# Side-chain choices in a minibinder against an AcrR family regulator

The target, an AcrR family transcriptional regulator from Clostridiaceae: MKQKTNRIAEQSKKWLVQALLDLMREKPYSSISVKEIADRAQLSRRTFYRNFKIKEDLLSEYFNYLFEDYTESLKELTVLSINDVLITYFEFWNKHINELKLLKQNHLFYLIMEQANSFIPNINKFENVKWHDYDNHTEEEYIGLYSIGGLWNVLSNWIDRTDRQSPQEMAQIIIKAFRNFSKSI

The starting 68-residue minibinder: GDDDDDLEKLDEEFAKDAKKLLKEFEKELKKLDKNSKNRSKERRKLAFAAFFILSGVAVYYLMSSSFH

Structure prediction before any mutation:
Amino acid sequence: MKQKTNRIAEQSKKWLVQALLDLMREKPYSSISVKEIADRAQLSRRTFYRNFKIKEDLLSEYFNYLFEDYTESLKELTVLSINDVLITYFEFWNKHINELKLLKQNHLFYLIMEQANSFIPNINKFENVKWHDYDNHTEEEYIGLYSIGGLWNVLSNWIDRTDRQSPQEMAQIIIKAFRNFSKSI
Amino acid sequence: GDDDDDLEKLDEEFAKDAKKLLKEFEKELKKLDKNSKNRSKERRKLAFAAFFILSGVAVYYLMSSSFH
């Protein structure tokens, strides 16, 4: 009973998330109602409220699906170089670029970074991995925030470009930029 | 050239630390799987955070090379 009910609930969640994404391609997120989402998914409003409290919960569920997809990509990395990690970063987000553009057009792009930032204080659980000679966990946290935020801001600009560089080109541009910066200091 | 040699050395140090990070991250994921509750949401959030952290560490290593 409970396992069968969980499968039905998970299927309903997937249909509701897809209905929201499809509607966002047609009209602004702010103008989309729960009734429209449920109707598009061929479900009732009662089924929506059984699974979610508000429309924004669907975005959180969509982000969970993104996280699932990324976890599988990480398992396939066999060589961990700065170049390959940066390529993987841009490749992953390029794979979802149309959805990122929808989020950005609706002023929702920041929600992904907010979720990522909520896990930076949990970095202390990985105390066996020291980042150079930092003696202060606070400094490690701010360097992490700076680096993640900067890279995300570069991504934000990159997805808006008409003649967008490839993920491989972006990785090389970033590496060269920091190498040239270090020489000029 | 000299720039290629410096980057290769930096990559070796990055790869060593990145492997340690991913290994510790997988240990945390296994703890969540053992609970067999609705921990899959938290597992996915941790995987995403590791991706962001790993990408940020790559940038950090690039930045640190400018101060040696």
């Amino acid at each position: 009973m409970k396992q069968k009910t969980n499968r039905i609930a998970e299927q309903s969640k997937k249909w509701l998330v897809q209905a929201l994404l499809d509607l966002m391609r047609e009209k602004p997120y702010s103008s989309i109602s729960v009734k429209e989402i449920a109707d598009r998914a061929q479900l009732s409003r009662r089924t929506f409220y059984r699974n979610f409290k508000i429309k924004e919960d669907l975005l959180s569920e969509y982000f969970n699906y993104l996280f699932e997809d990324y976890t599988e990509s990480l398992k396939e990395l066999t060589v961990l170089s700065i170049n390959d990690v940066l390529i993987t970063y841009f490749e992953f987000w390029n794979k979802h670029i149309n959805e990122l553009k929808l989020l950005k057009q609706n002023h929702l792009f920041y929600l992904i970074m907010e979720q990522a930032n909520s896990f930076i204080p949990n970095i202390n659980k990985f105390e066996n991995v020291k980042w150079h000679d930092y003696d202060n966990h606070t400094e490690e946290e701010y360097i992490g925030l700076y680096s993640i935020g900067g890279l995300w801001n570069v991504l934000s600009n990159w997805i808006d470009r008409t003649d967008r560089q490839s993920p491989q080109e972006m990785a090389q541009i970033i590496i060269k930029a920091f190498r040239n910066f270090s020489k000029s200091i | 050239g000299d720039d290629d040699d410096d980057l290769e050395k930096l990559d070796e140090e990055f790869a060593k630390d990145a492997k340690k990070l991913l290994k510790e991250f997988e240990k945390e994921l296994k703890k969540l799987d053992k609970n067999s509750k609705n921990r899959s949401k938290e597992r996915r959030k941790l995987a995403f955070a590791a991706f962001f952290i790993l990408s940020g560490v790559a940038v950090y290593y690039l930045m640190s090379s400018s101060f040696h």

The target site was mostly helical, with nonpolar side chains such as F67, I82, F126 and I148, charged ones such as E68 and K75, and a loop carrying W131. All structures and outcomes here were computed predictions, judged at the interface, and none was measured.

Each design was compared with the parent, meaning the best design so far. Residues below are the binder's unless marked as the target's.

## 1. R43K and L46F

Both substitutions were in helix 2, with no contacts assignable because the starting binder could not be placed reliably. In this variant, predicted recognition about equalled the parent's, so neither was kept. The placement remained uncertain, leaving nothing to interpret.

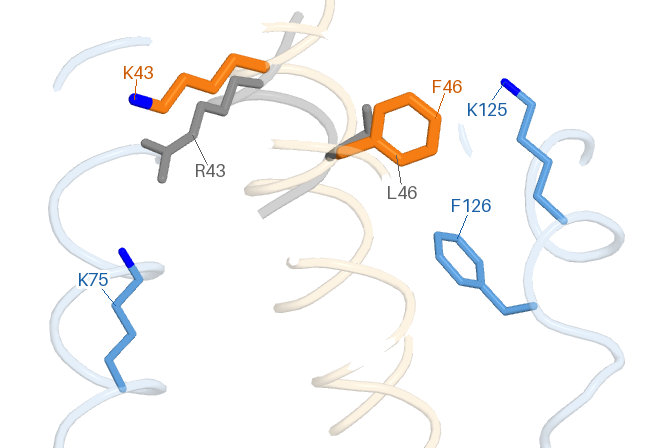
R43K and L46F, with old side chains gray, new ones orange, and target K75, K125 and F126 blue. Only one of the repeated predictions is pictured each time, with dashes for its possible hydrogen bonds; the discussion ignores those that don't recur across predictions.

## 2. F25Y and V57M

F25 in helix 1 gained a hydroxyl, and V57 in helix 2 became longer and more flexible; neither had assignable contacts before. The predicted binding call was a large improvement, and this became the parent.

The binder now had a defined position, with Y25 against target L74 and M57 against target V129 and W131. Methionine's reach plausibly suited that nonpolar loop surface, but either substitution could have driven the gain.

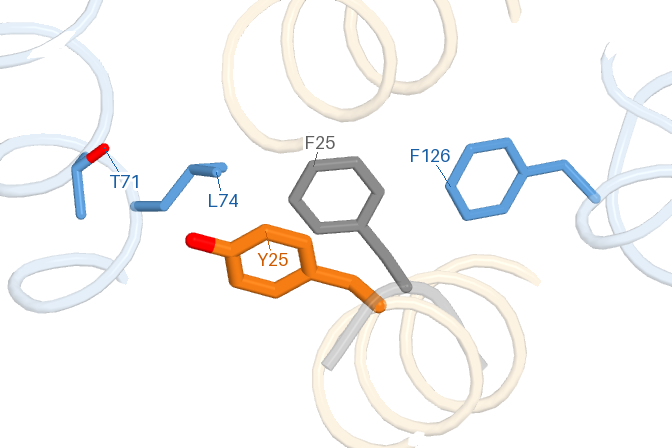
F25Y with target T71, L74 and F126.

## 3. F14R and D17M

In helix 1, F14 sat against target L80, S81, I82 and V85, while D17 grazed target V129 and K130. The pair was flagged as probably far looser than the parent and dropped. The binder could no longer be placed reliably, perhaps because arginine brought charge into a largely greasy patch.

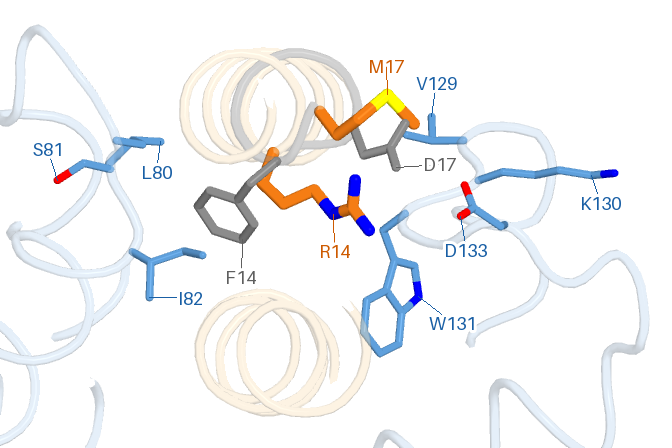
F14R and D17M with target L80, I82, V129 and K130.

## 4. E24L and F51W

E24 in helix 1 touched target F126, and F51 in helix 2 met target Y70, L74, T88 and Y89. Per the model, the pair probably impaired recognition, so the parent stayed.

L24 added target V129. W51 hydrogen-bonded to target Y70 but left target L74 and T88, and neighboring F52 also lost contacts. The larger ring may have disturbed local packing.

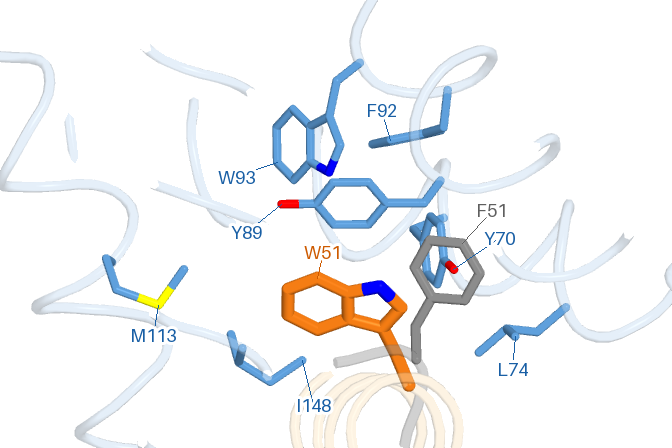
F51W with target Y70, L74 and Y89.

## 5. F48I and F51I

This replaced two helix 2 rings: F51 again, and F48, which touched target F67, Y70, W93 and A116. On a quick pass, it seemed to hurt predicted binding and was dropped.

I48 traded target Y70 and W93 for target F119, while I51 kept only target Y70 and L74. Isoleucine was hydrophobic but probably could not fill the same space.

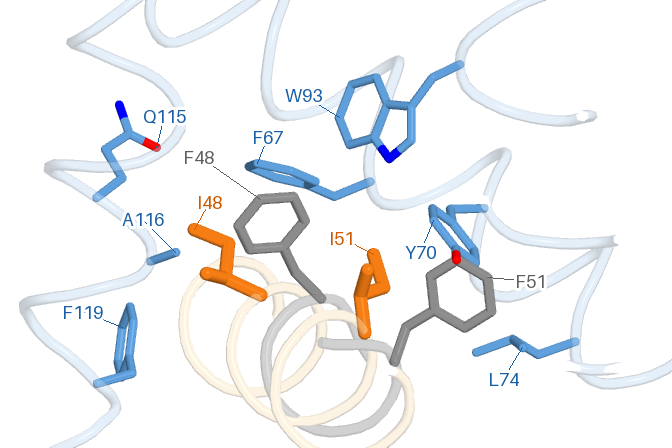
F48I and F51I with target F67, Y70, L74 and W93.

## 6. L7A and L54F

L7 in helix 1 brushed target R179, and L54 in helix 2 rested on target V85. For this pair, computed binding was lower, and the parent stayed.

A7 had no lasting contact, F54 switched to target L74, and D3 and D11 lost interactions. Either substitution may have unsettled the beginning of helix 1.

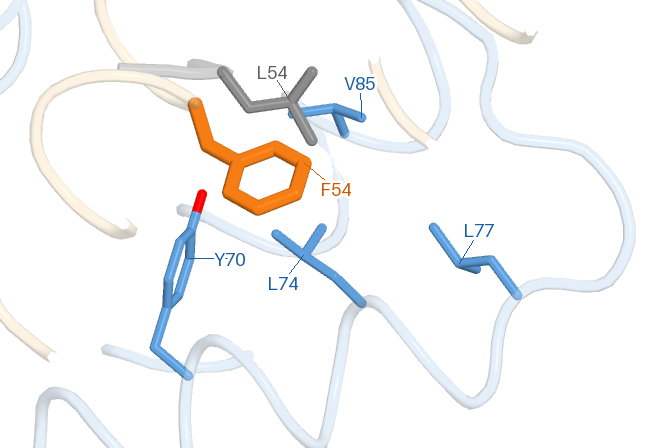
L54F with target L74 and V85.

## 7. E28Q and L62F

E28 in helix 1 lay against target K125, and L62 in helix 2 against target I82, I175 and F178. In this variant, predicted recognition was far poorer, and neither substitution was kept.

Neutral Q28 only skimmed the lysine. F62 retained all three partners, but S66 lost a hydrogen bond to the backbone of target F178. Lost charge attraction or crowding by the ring could have contributed.

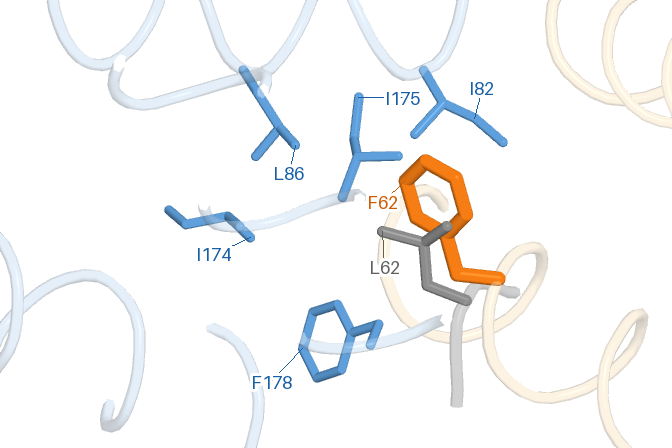
L62F with target I82, I175 and F178.

## 8. L21H and R44M

L21 in helix 1 touched target F126 and V129. R44 in helix 2 met target N64, F67 and E68, forming a salt bridge with the last. The modelled call was weaker binding, so the parent stayed.

H21 kept both neighbors, while M44 lost target N64 and the salt bridge. Both were plausible mismatches: a polar ring on a greasy surface, and a neutral chain beside an acid.

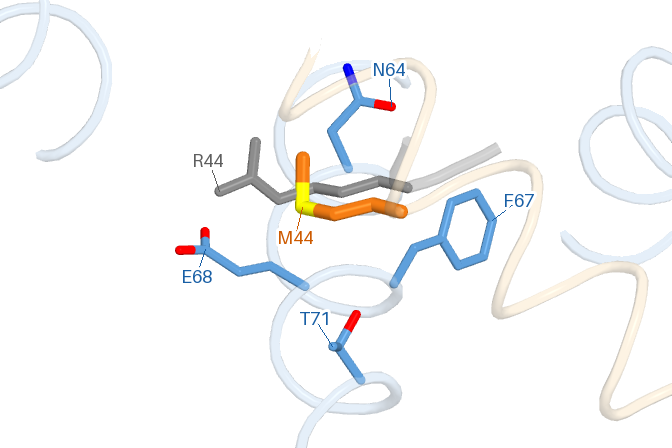
R44M with target N64, F67 and E68.

## 9. F14V and L22A

Two helix 1 side chains shrank: F14, on the patch around target I82, and L22, on target L80. The prediction flagged this as probably much looser, and it was dropped.

V14 reached only target I82, and A22 held no stable contact. Together with design 3, this suggested that the patch needed nonpolar bulk.

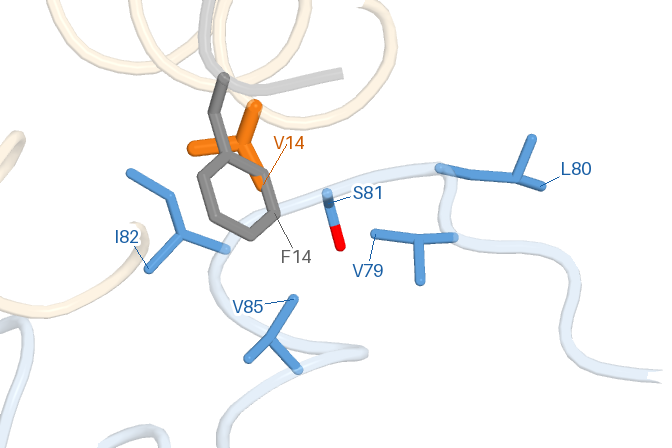
F14V with target L80, S81, I82 and V85.

## 10. L62Y and S65R

L62 sat among target I82, I175 and F178, while loop residue S65 grazed target S182. Per the model, the pair probably impaired recognition severely, so the parent stayed.

Y62 kept the same neighbors and R65 found no consistent partner, while D11, F52 and S55 each lost a contact. As in design 7, a ring at 62 may have fitted poorly.

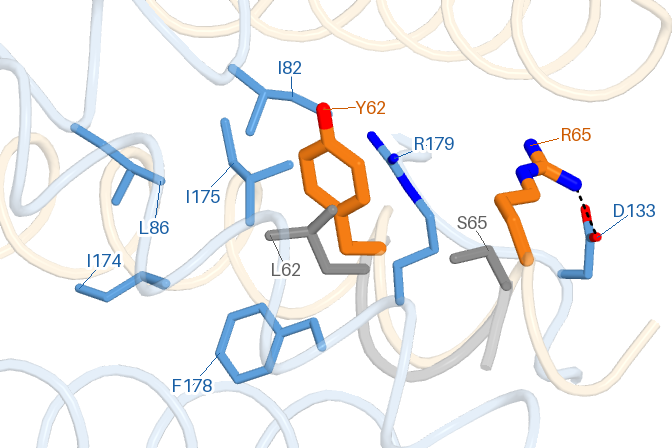
L62Y and S65R with target I82, I175, F178 and R179.

## 11. F48V and L62A

This trimmed F48, on the patch around target F67, and L62, on the one around target F178. At first pass, it seemed to hurt modelled binding and was dropped.

V48 made the same trade as I48 had, and A62 only brushed target I82 and F178. Both patches were probably left underfilled.

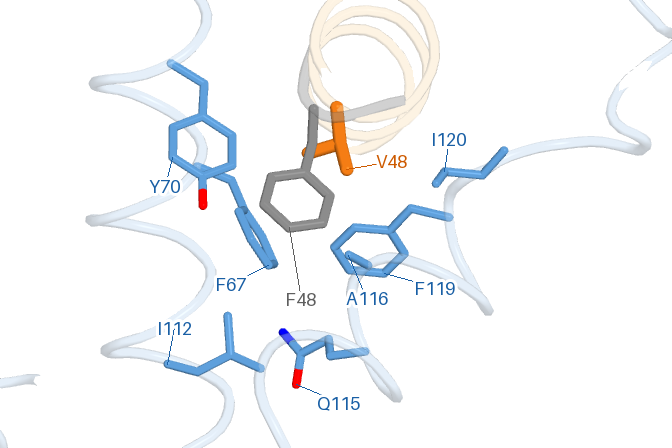
F48V with target F67, Y70, A116 and F119.

## 12. F48I and F51W

Both phenylalanines touched target Y70 in the parent. For this smaller-plus-larger combination, predicted binding was lower, and the parent stayed.

W51 took over the former partners of F48 but left target L74, T88 and Y89, and F52 lost contacts again. Moving bulk between the positions apparently did not reproduce the original fit.

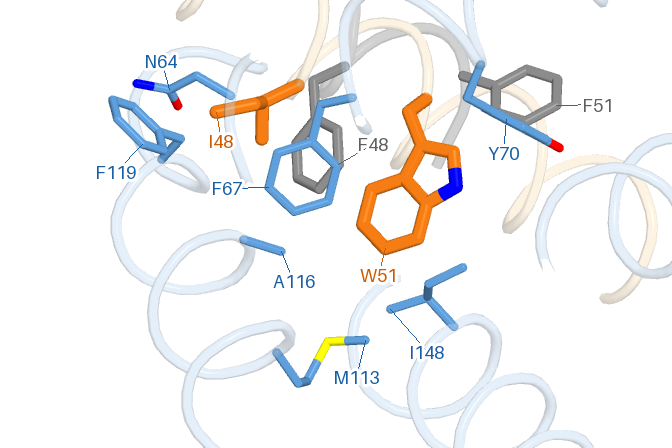
F48I and F51W with target F67, Y70, M113 and A116.

## 13. A47I and Y60L

In helix 2, A47 touched target T71, while Y60 lay against target W131 and I143 and hydrogen-bonded to target E140. In this variant, computed recognition was poorer, so neither substitution was kept.

Both new side chains preserved their packing partners, but leucine could not supply the hydrogen bond. That loss, or the added bulk at 47, may have been the cost.

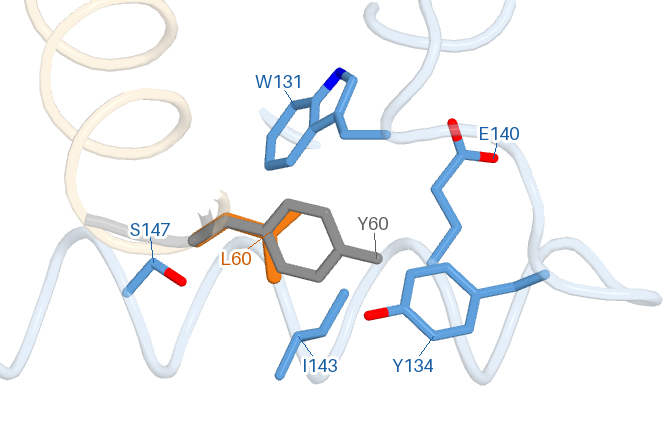
Y60L with target W131, E140 and I143.

## 14. F52M and A58L

In helix 2, F52 contacted target M113, A116, I148 and W152, and A58 touched target L86. The predicted binding call was an improvement, and this became the parent.

The binder shifted. M52 now met target I120, I123, G144, L145 and I148, and L58 reached target I82 as well as L86. Leucine may have filled spare room, though the paired change and the shift prevented assigning credit.

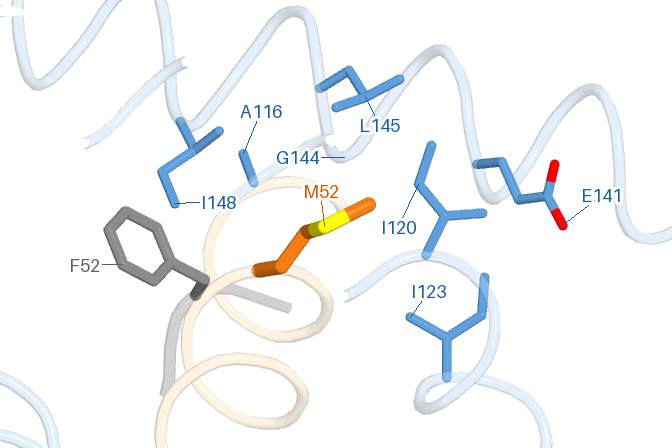
F52M with target I120, I123, L145 and I148.

## 15. E26D and M52F

E26 in helix 1, salt-bridged to target K75, was shortened, and M52, beside target I120 and I123, returned to phenylalanine. The model flagged this as probably tighter, and it became the parent.

D26 kept the bridge, while F52 kept methionine's partners and added target E141. Methionine was thus apparently unnecessary for the shifted arrangement. The ring may have filled that pocket better, but its effect was not isolated.

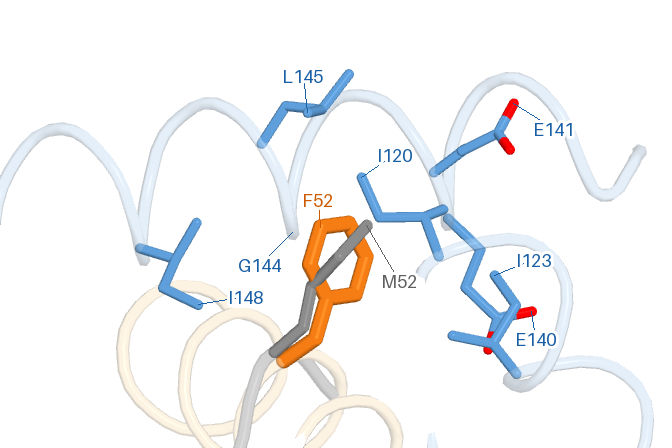
M52F with target I120, I123, E141 and I148.

## 16. Y60E and S65F

Y60 now rested on target W131, H132 and Y134 and hydrogen-bonded to target D133; S65 had no regular partner. Per the model, the pair probably impaired recognition greatly, so the parent stayed.

E60 hydrogen-bonded to target W131, H132 and Y134 but lost target D133, and F65 met target R179. The new bonds may not have repaid losing a ring and partly burying a charge.

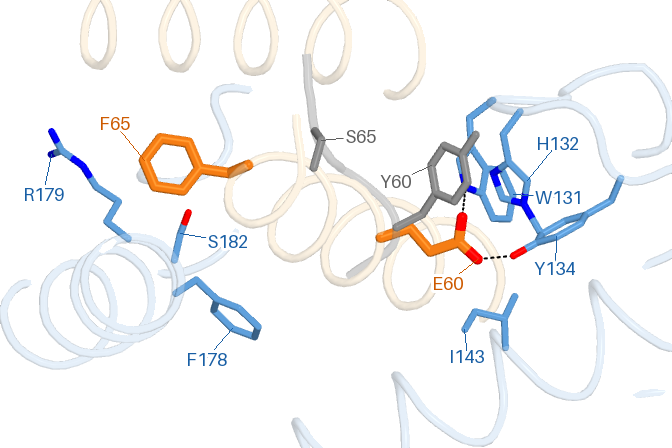
Y60E and S65F with target W131, H132, Y134 and R179.

## 17. K27R and G56A

K27 in helix 1 had no lasting contact, and G56 in helix 2 skimmed target W131, I143, G144 and S147. On a quick pass, the prediction seemed binding-neutral, and the parent stayed.

R27 remained unengaged. A56 settled against target W131 and I143, while Y60 lost a hydrogen bond to target D133, so small effects may have cancelled.

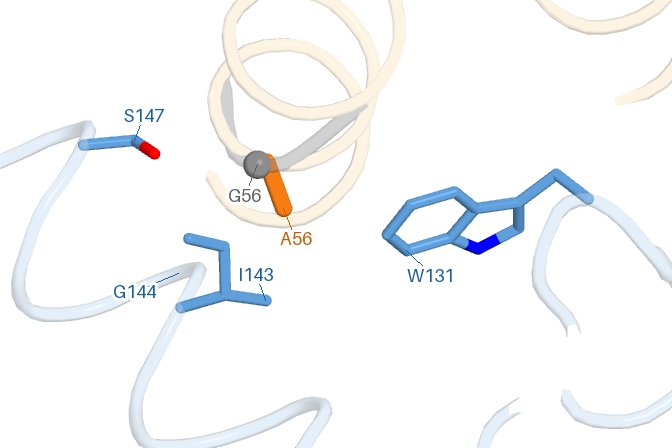
G56A with target W131, I143, G144 and S147.

## What the predictions favored

The best was design 15, carrying F25Y, E26D, V57M and A58L: GDDDDDLEKLDEEFAKDAKKLLKEYDKELKKLDKNSKNRSKERRKLAFAAFFILSGMLVYYLMSSSFH

Its predicted binding was far better than the starting design's, with a confidently modelled interface.

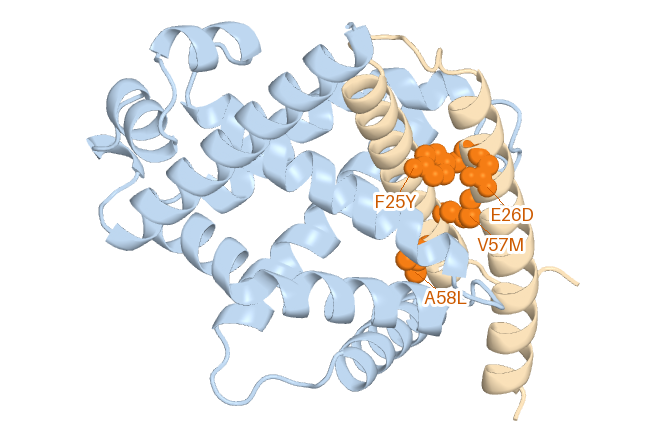
The final complex, with the target pale blue, the binder pale orange, and side chains changed from the start as orange spheres.

Every substitution came paired, so single-position preferences remained inferences. The predictions favored a broad hydrophobic face: F14 on the patch around target I82, and F48, F51 and F52 on the helical surface around target F67 and I148. They also favored flexible M57 against target W131, and leucines at 58 and 62 beside target I82.

Around that core, they favored tyrosines at 25 and 60, which both packed and hydrogen-bonded, an acid at 26 facing target K75, and arginine at 44 near target E61 and E68.

The changes to avoid, by these predictions, were charge or lost bulk at 14, smaller branched chains at 48 or 51, tryptophan at 51, loss of the charge at 44, leucine or glutamate at 60, and either a ring or alanine at 62.